The target is an SCP2 domain-containing protein from Halobacteriales.

Target sequence: MSDELITRVEDTLDKDEEQLKEDLPELLDDIEGQEEELISENPDLFAQVIGRMGDIDIAGFYEDEPEAGDQFQDLLWTGVNMLVEENPEIKDQIAANITANFEADDCPMEGHLDVDADEETITGGSGTVSDADLTLSGPADTLTGLITGGIDPVQGFMQQQYELDGSVQKGTQLASVMGEITDNVPN

Starting minibinder sequence: NPIRDRQIIELAAYIVESAPDSDDPEDQRLIRRFEELYRRYERGELDADEIRRLIDLARRAIRRFFQ

Predicted structure:
Amino acid sequence: MSDELITRVEDTLDKDEEQLKEDLPELLDDIEGQEEELISENPDLFAQVIGRMGDIDIAGFYEDEPEAGDQFQDLLWTGVNMLVEENPEIKDQIAANITANFEADDCPMEGHLDVDADEETITGGSGTVSDADLTLSGPADTLTGLITGGIDPVQGFMQQQYELDGSVQKGTQLASVMGEITDNVPN
Amino acid sequence: NPIRDRQIIELAAYIVESAPDSDDPEDQRLIRRFEELYRRYERGELDADEIRRLIDLARRAIRRFFQ
């Protein structure tokens, strides 16, 4: 991975929101196929990705640039997968098979994740999958907060900040696993 | 909303089952009361007032035992 590309990624993720939204689509295209190498060589970048996904107007970004939104989400899930692979304490928390969908109600953002208890992995991606155990729906910034750790999933559920269709038990198990992931993101 | 009420009851059941043991008599009473009504709820044996009581107990259990 070239030092120029790494510097460009760091610089772009540090921009004001309006400039980030302008520059991020081309950056995401240019790093396509290099995401694992990028995160492996620069672990702090994953923390930057989580931070920016949680603090920008993600719904507006998805409305303007849906393809780039999906690429940004895919980068997030690449980082999650790698973090789990590197952390035995996270792997130890994986005790159930869980497939979940996320569907925003205010923009085109959709995603999924799959917790695999046999492989001790967490994978995810843009778009929904069939046969999910649960679907979470609500505003995109709420769903992003659930993923990035900005929203307590039980408190958010009790306050009706999002809706759950499907298995409440697996939703609670998922919340515990995702909490362990977000606790292990490098600051 | 009956769907959401069921979700709250099921969340509480999971949290109570997973909760660490407590020496606090108030906690023990809450768990016992919740579990008593929950068993009858699973069998379809509760009237509307008892379901409202179960929902109130479920919300209290969630606040108390989920961190």
């Amino acid at each position: 991975m070239s030092d120029e590309l790494i510097t460009r990624v760091e610089d772009t993720l540090d921009k004001d929101e309006e400039q980030l939204k302008e520059d991020l689509p081309e950056l995401l295209d240019d790093i396509e196929g290099q995401e694992e190498e990028l995160i492996s060589e620069n672990p702090d970048l994953f923390a930057q990705v989580i931070g920016r996904m949680g603090d920008i107007d993600i719904a507006g970004f998805y409305e303007d640039e849906p393809e780039a939104g999906d690429q940004f989400q895919d980068l997030l899930w690449t980082g999650v997968n790698m973090l789990v692979e590197e952390n035995p304490e996270i792997k130890d928390q994986i005790a159930a098979n869980i497939t979940a969908n996320f569907e925003a109600d205010d923009c085109p953002m959709e995603g999924h994740l799959d917790v695999d208890a046999d492989e001790e992995t967490i994978t995810g991606g843009s778009g929904t999958v069939s046969d999910a155990d649960l679907t979470l729906s609500g505003p995109a910034d709420t769903l992003t907060g659930l993923i990035t750790g900005g929203i307590d999933p039980v408190q958010g559920f009790m306050q009706q900040q999002y809706e759950l269709d499907g298995s409440v038990q697996k939703g609670t198990q998922l919340a515990s696993v995702m909490g362990e992931i977000t606790d292990n993101v490098p600051n | 909303n009956p769907i959401r009420d069921r979700q709250i009851i099921e969340l509480a059941a999971y949290i109570v089952e997973s909760a660490p043991d407590s020496d606090d008599p108030e906690d023990q009473r809450l768990i016992r009361r919740f579990e008593e009504l929950y068993r009858r709820y699973e069998r379809g044996e509760l009237d509307a007032d008892e379901i409202r009581r179960l929902i109130d107990l479920a919300r209290r259990a969630i606040r108390r035992f989920f961190q």

Every structure and binding outcome here is predicted by computation, and none has been measured.

Does p.Arg4Asn/p.Gln7Tyr sacrifice predicted binding strength? In the parent (the best binder so far), Arg4 hydrogen-bonds to the backbone of target Phe157 and Met158 and rests against Gln160. Binder Gln7 packs against Phe157 and Val168 and hydrogen-bonds to the Leu164 backbone.

Yes, predicted strength falls sharply, and the mutant has no reliable pose. Asparagine may lack the reach for those backbone bonds, or tyrosine may crowd position 7.

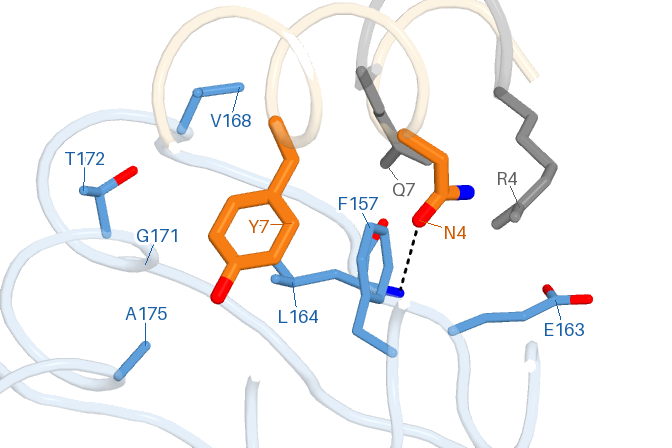
Binder replacements p.Arg4Asn/p.Gln7Tyr near target Phe157, Leu164 and Val168, with old side chains gray, new ones orange and target residues blue. Here and below, any dashes link polar atoms that lie close in one sampled model; the text goes by what most predictions agree on, which may be fewer bonds.

Keep, cut or indifferent: what is the call on p.Arg4Thr/p.Phe66Glu? Besides changing Arg4, this mutant replaces the binder's Phe66, a loop residue lying against target Val154.

Cut; predicted binding is much worse. With no dependable pose, we can only infer that threonine is too short or that glutamate sits badly beside a nonpolar valine and the acidic Asp152.

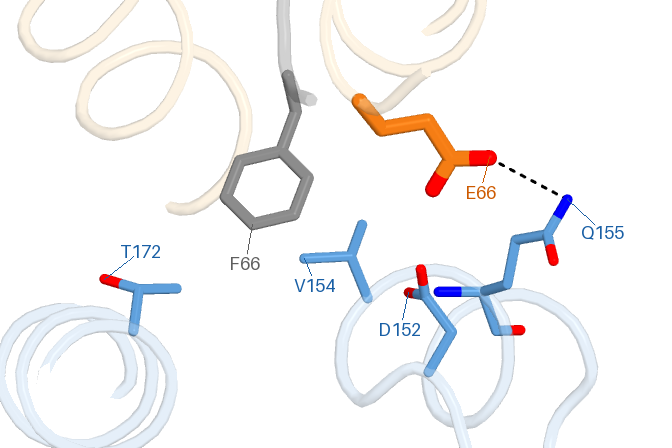
Binder p.Phe66Glu near target Asp152 and Val154.

Does p.Gln7Val/p.Ile8Val make a better binder? Both sites are in the binder's first helix, where Gln7 reaches target Phe157, Leu164 and Val168, and Ile8 touches Met158.

No, it is predicted to be a far worse one, and its placement is uncertain. Valine at 7 cannot make glutamine's hydrogen bond and branches close to the helix backbone, which may matter more than trimming Ile8.

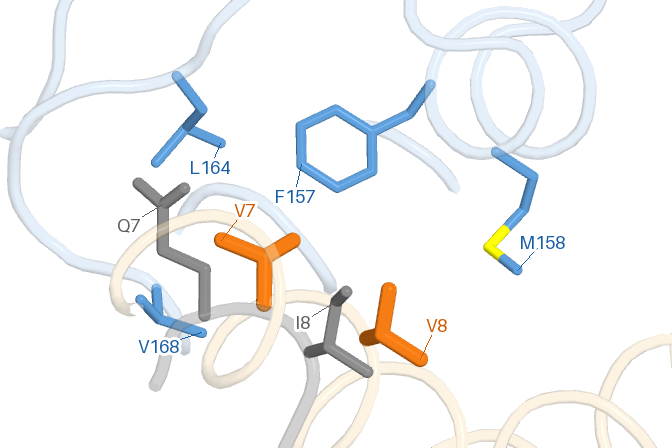
Binder p.Gln7Val/p.Ile8Val near target Phe157, Met158 and Val168.

Would you expect p.Gln7Met/p.Ile8Glu to destabilise the complex? The same binder residues change, Gln7 on target Phe157 and Val168, and Ile8 on Met158.

Yes, the complex is likely much less stable, and no trustworthy pose emerges. A charge against nonpolar Met158 is a plausible cost, though the methionine at 7 may contribute.

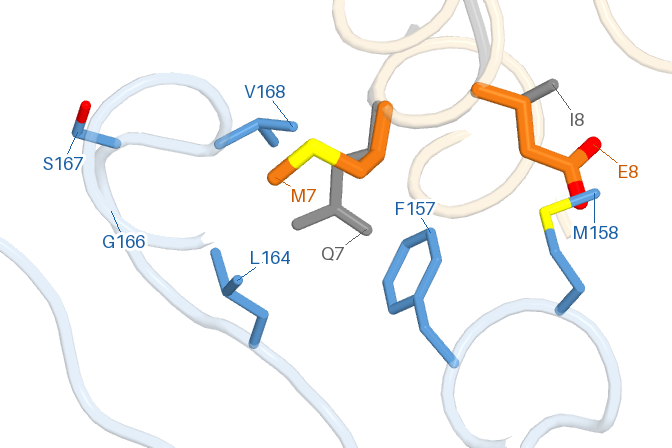
Binder p.Gln7Met/p.Ile8Glu laid onto the parent's pose, near target Phe157, Met158 and Val168.

Should I prioritise p.Arg4Lys/p.Leu11Lys when choosing binders to make? Arg4 bonds to the target's backbone, while binder Leu11, further along the first helix, nestles against target Val154, Phe157 and Thr172.

No, deprioritise it; predicted binding drops steeply. The pose is unresolved, but lysine at 11 would bring a charge into a largely hydrophobic patch, probably the more disruptive replacement.

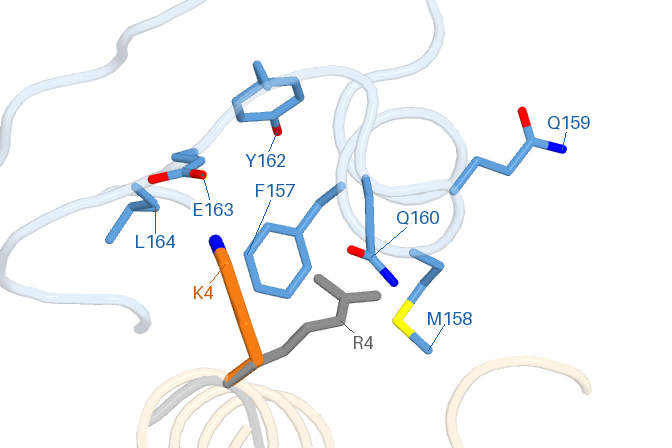
Binder p.Arg4Lys laid onto the parent's pose, near target Phe157, Met158 and Gln160.

Does p.Arg4Glu/p.Phe66Trp sacrifice predicted strength? The parent's Arg4 contacts target Phe157, Met158 and Gln160, and its Phe66 contacts Val154.

No, predicted strength is roughly preserved, so the parent stays. Glu4 gives up the backbone bonds but hydrogen-bonds to Gln160 and still leans on it. Trp66 covers Val154, Thr172 and Ala175 and hydrogen-bonds to Asp152. Gains at 66 may offset losses at 4, and arginine is evidently not indispensable.

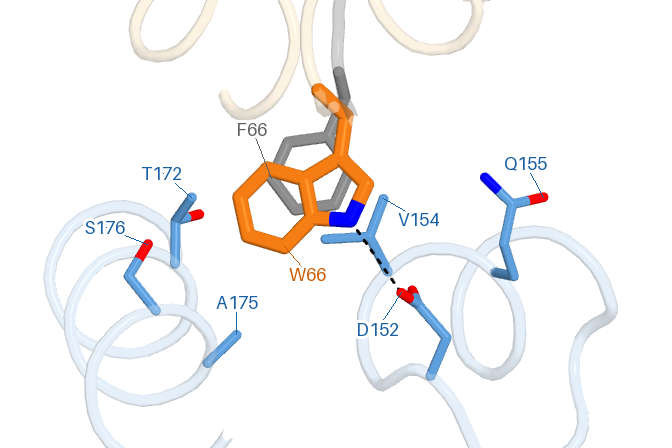
Binder p.Phe66Trp near target Asp152, Val154, Thr172 and Ala175.

Keep, cut or indifferent on p.Gln7Ala/p.Leu11Met? The binder's Gln7 and Leu11 share target Phe157, with Gln7 also bonding to Leu164 and Leu11 reaching Val154 and Thr172.

Indifferent; predicted binding is about flat, and the parent stays. Ala7 loses the hydrogen bond but still touches Phe157 and Val168, while Met11 keeps leucine's partners. Binder Arg4 trades its Met158 bond for Phe157 packing, a bond to the Tyr162 backbone and a salt bridge with Glu163, which may compensate. Losing Gln7's bond therefore seems insufficient to explain the earlier setbacks.

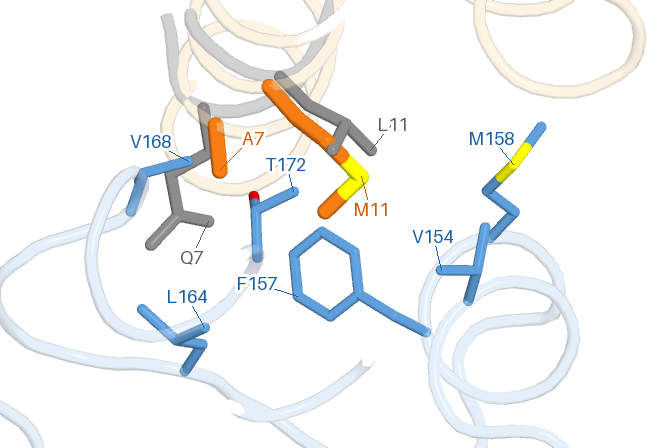
Binder p.Gln7Ala/p.Leu11Met near target Val154, Phe157, Val168 and Thr172.

Does p.Glu10Pro/p.Arg59His make a better binder? Glu10, in the binder's first helix, only grazes target Val168, and Arg59, in its third, lies against Met158.

No, a worse one by prediction, with no settled pose. Proline tends to break helices and could distort the main binding surface, while histidine may cover Met158 less well than arginine's long chain.

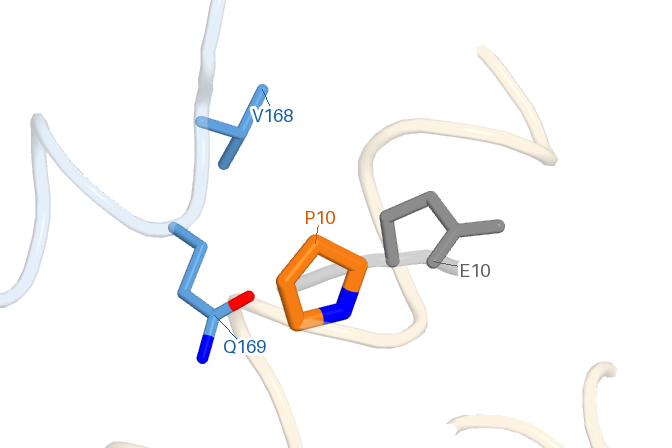
Binder p.Glu10Pro near target Val168 and Gln169.

Would you expect p.Arg4Tyr/p.Glu10Lys to destabilise the complex? Binder Arg4 bonds to the backbone of target Phe157 and Met158, and Glu10 brushes Val168.

Yes, the complex is likely destabilised a great deal. No convincing pose is available to explain why. Reversing the charge at 10 could disturb the binder's own helix, but the two replacements cannot be separated here.

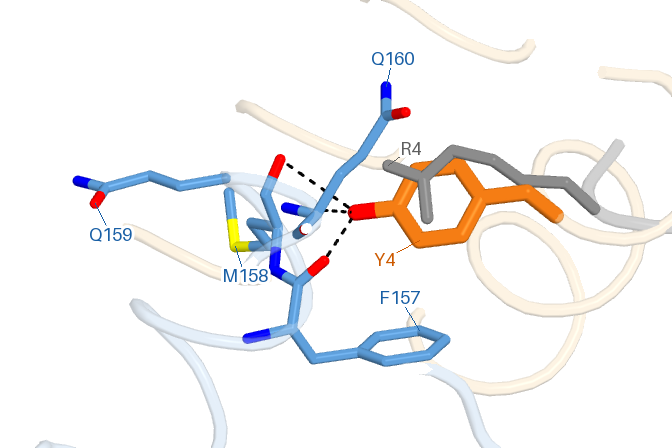
Binder p.Arg4Tyr near target Phe157, Met158 and Gln160.

Should I prioritise p.Ile3Arg/p.Phe66Tyr? Ile3, early in the binder's first helix, has no lasting contact with the target, and Phe66 touches Val154.

Yes; predicted binding rises greatly, and this mutant becomes the parent. Arg3 packs and forms a salt bridge with target Asp165, and hydrogen-bonds to the Leu164 backbone. Tyr66 keeps Val154 and adds packing and a hydrogen bond with Asp152, although binder Leu11 loses Thr172. Each replacement offers a partner to an acidic target residue, so both may contribute.

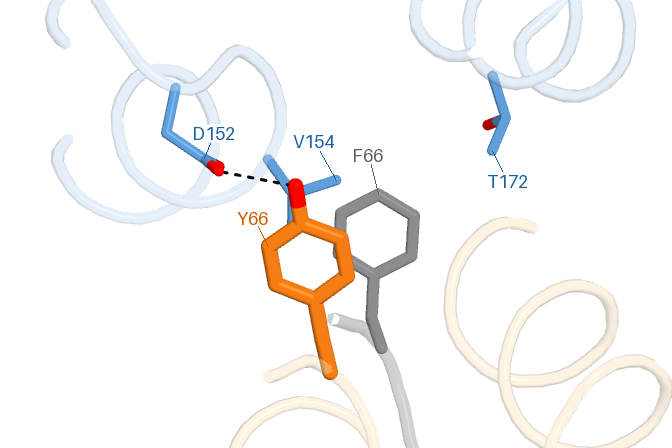
Binder p.Phe66Tyr near target Asp152 and Val154.

Does p.Arg4Tyr/p.Tyr14Asp sacrifice predicted strength? In the new parent, Arg4 still engages target Phe157, Met158 and Gln160, while Tyr14, in the first helix, rests on Thr172.

No, predicted strength improves, and both replacements carry forward. Tyr4 retains the backbone bonds and Gln160 contact and adds packing against Phe157. Asp14 stays against Thr172 and hydrogen-bonds to it. Binder Ile8 shifts from Met158 to Phe157, which Leu11 releases. Since tyrosine is accommodated here, its earlier result may reflect Lys10 or the different parent.

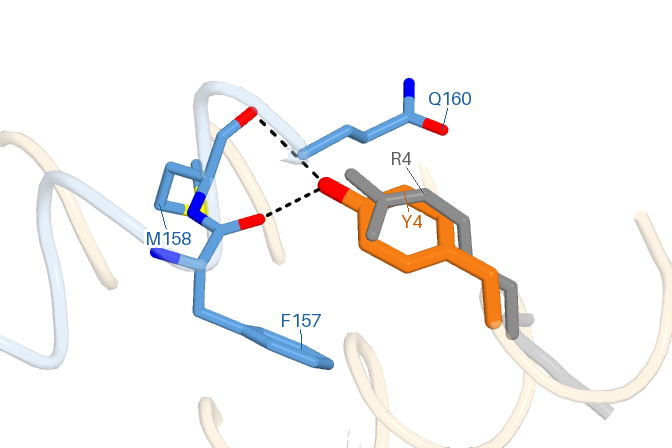
Binder p.Arg4Tyr near target Phe157, Met158 and Gln160.

What is the call on p.Ile8Val/p.Phe65Leu: keep, cut or indifferent? Binder Ile8 now touches target Phe157, and Phe65, in the third helix, makes no persistent target contact.

Keep; predicted binding improves, giving a new parent. Val8 settles against Met158, and binder Leu11 regains Phe157, perhaps because the smaller valine leaves room. Leu65 also stays off the target, so any contribution is probably indirect. The earlier mutant containing Val8 may have suffered from Val7 or from its different parent.

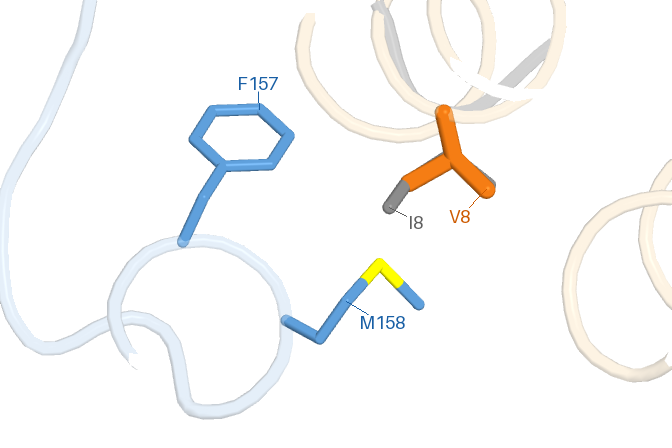
Binder p.Ile8Val near target Phe157 and Met158.

Does p.Ile15Tyr/p.Val16Ala make a better binder? In the binder's first helix, Ile15 just skims target Val154, and Val16 has no regular target partner.

No, it is predicted to be much worse. Tyr15 packs against Val154, and Ala16 remains out of contact. Binder Arg3 gains a salt bridge with Glu163 but loses its Leu164 bond and Asp165 packing, and Asp14 loses its Thr172 bond. The bulky ring, or weaker internal packing at 16, may shift the helix.

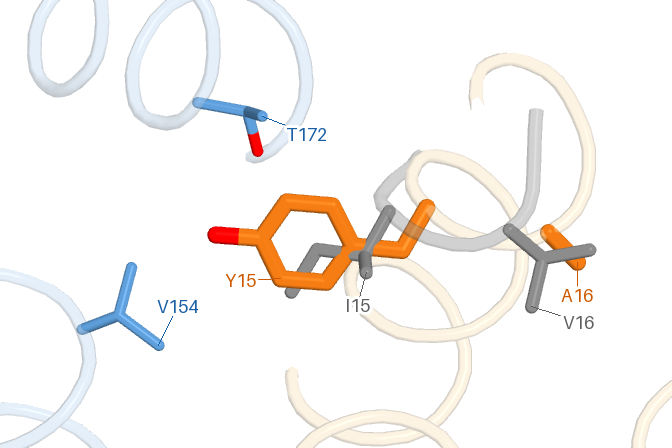
Binder p.Ile15Tyr/p.Val16Ala near target Val154 and Thr172.

Would you expect p.Leu11Gln/p.Arg59Asn to destabilise the complex? The parent's Leu11 sits on target Val154 and Phe157, and its Arg59 on Met158.

Yes, it is likely far less stable, and the binder cannot be placed with confidence. Glutamine at 11, like lysine earlier, probably suits this hydrophobic patch poorly, whereas methionine was tolerated. The short Asn59 may also leave Met158 exposed.

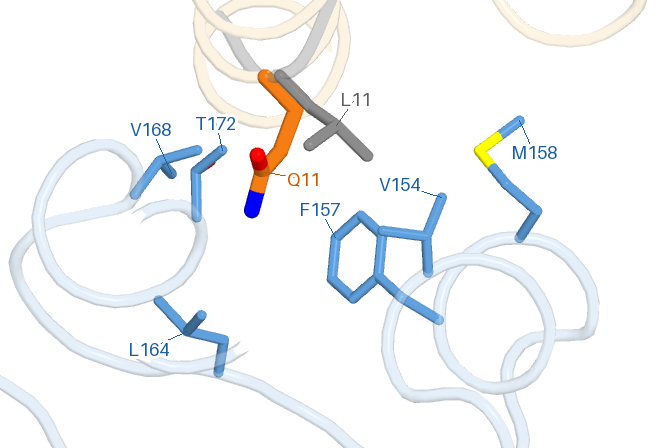
Binder p.Leu11Gln laid onto the parent's pose, near target Val154 and Phe157.

Should I prioritise p.Asn1Ser/p.Asp49Gly? Neither Asn1, at the binder's tip, nor Asp49, in its third helix, holds a contact with the target.

There is no particular reason to; predicted binding is essentially unchanged, and the parent stays. Ser1 and Gly49 also remain clear of the interface, which probably explains the result.

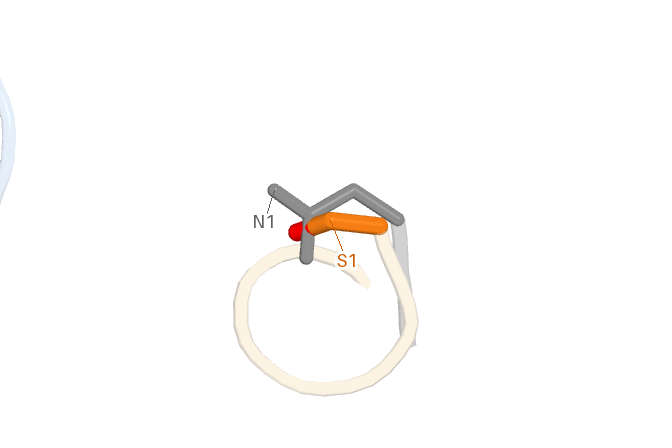
Binder p.Asn1Ser, with no target residue close enough to draw.

The best design overall carries p.Ile3Arg/p.Arg4Tyr/p.Ile8Val/p.Tyr14Asp/p.Phe65Leu/p.Phe66Tyr. It is predicted to bind far better than the starting binder, with a confidently modelled interface.

Final sequence: NPRYDRQVIELAADIVESAPDSDDPEDQRLIRRFEELYRRYERGELDADEIRRLIDLARRAIRRLYQ

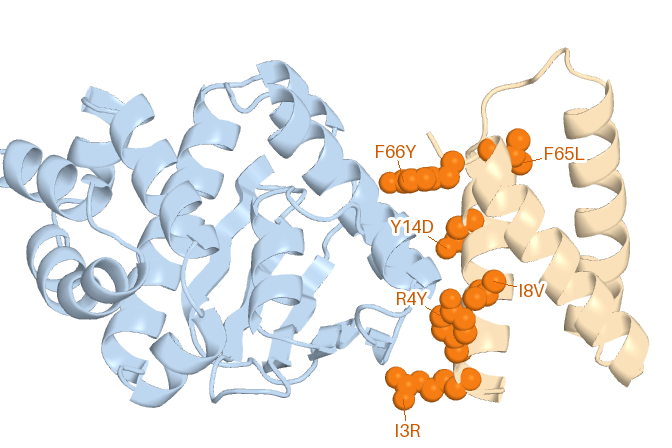
The whole final complex, with the target pale blue, the binder pale orange and side chains that differ from the start as orange spheres.

For this target, the predictions favour hydrophobic cover over Val154, Phe157 and Met158. On the binder, that means leucine or methionine at 11 and a compact nonpolar residue at 8, with Arg59 and Ile62 also against Met158. Position 7 favours glutamine, which combines packing with a bond to the target's Leu164 backbone, though alanine is tolerated alongside Met11.

Around that centre, the predictions favour hydrogen-bonding side chains on the binder: Arg3 for target Asp165, Tyr4 for the Phe157 and Met158 backbone, Asp14 for Thr172, and Tyr66 for Asp152, with its ring on Val154.

They disfavour mutants with polar or charged residues at binder positions 8 and 11, glutamate at 66, proline or lysine at 10, shorter side chains at 59, or tyrosine at 15. Every replacement was tried in a pair, so these single-position preferences remain inferences.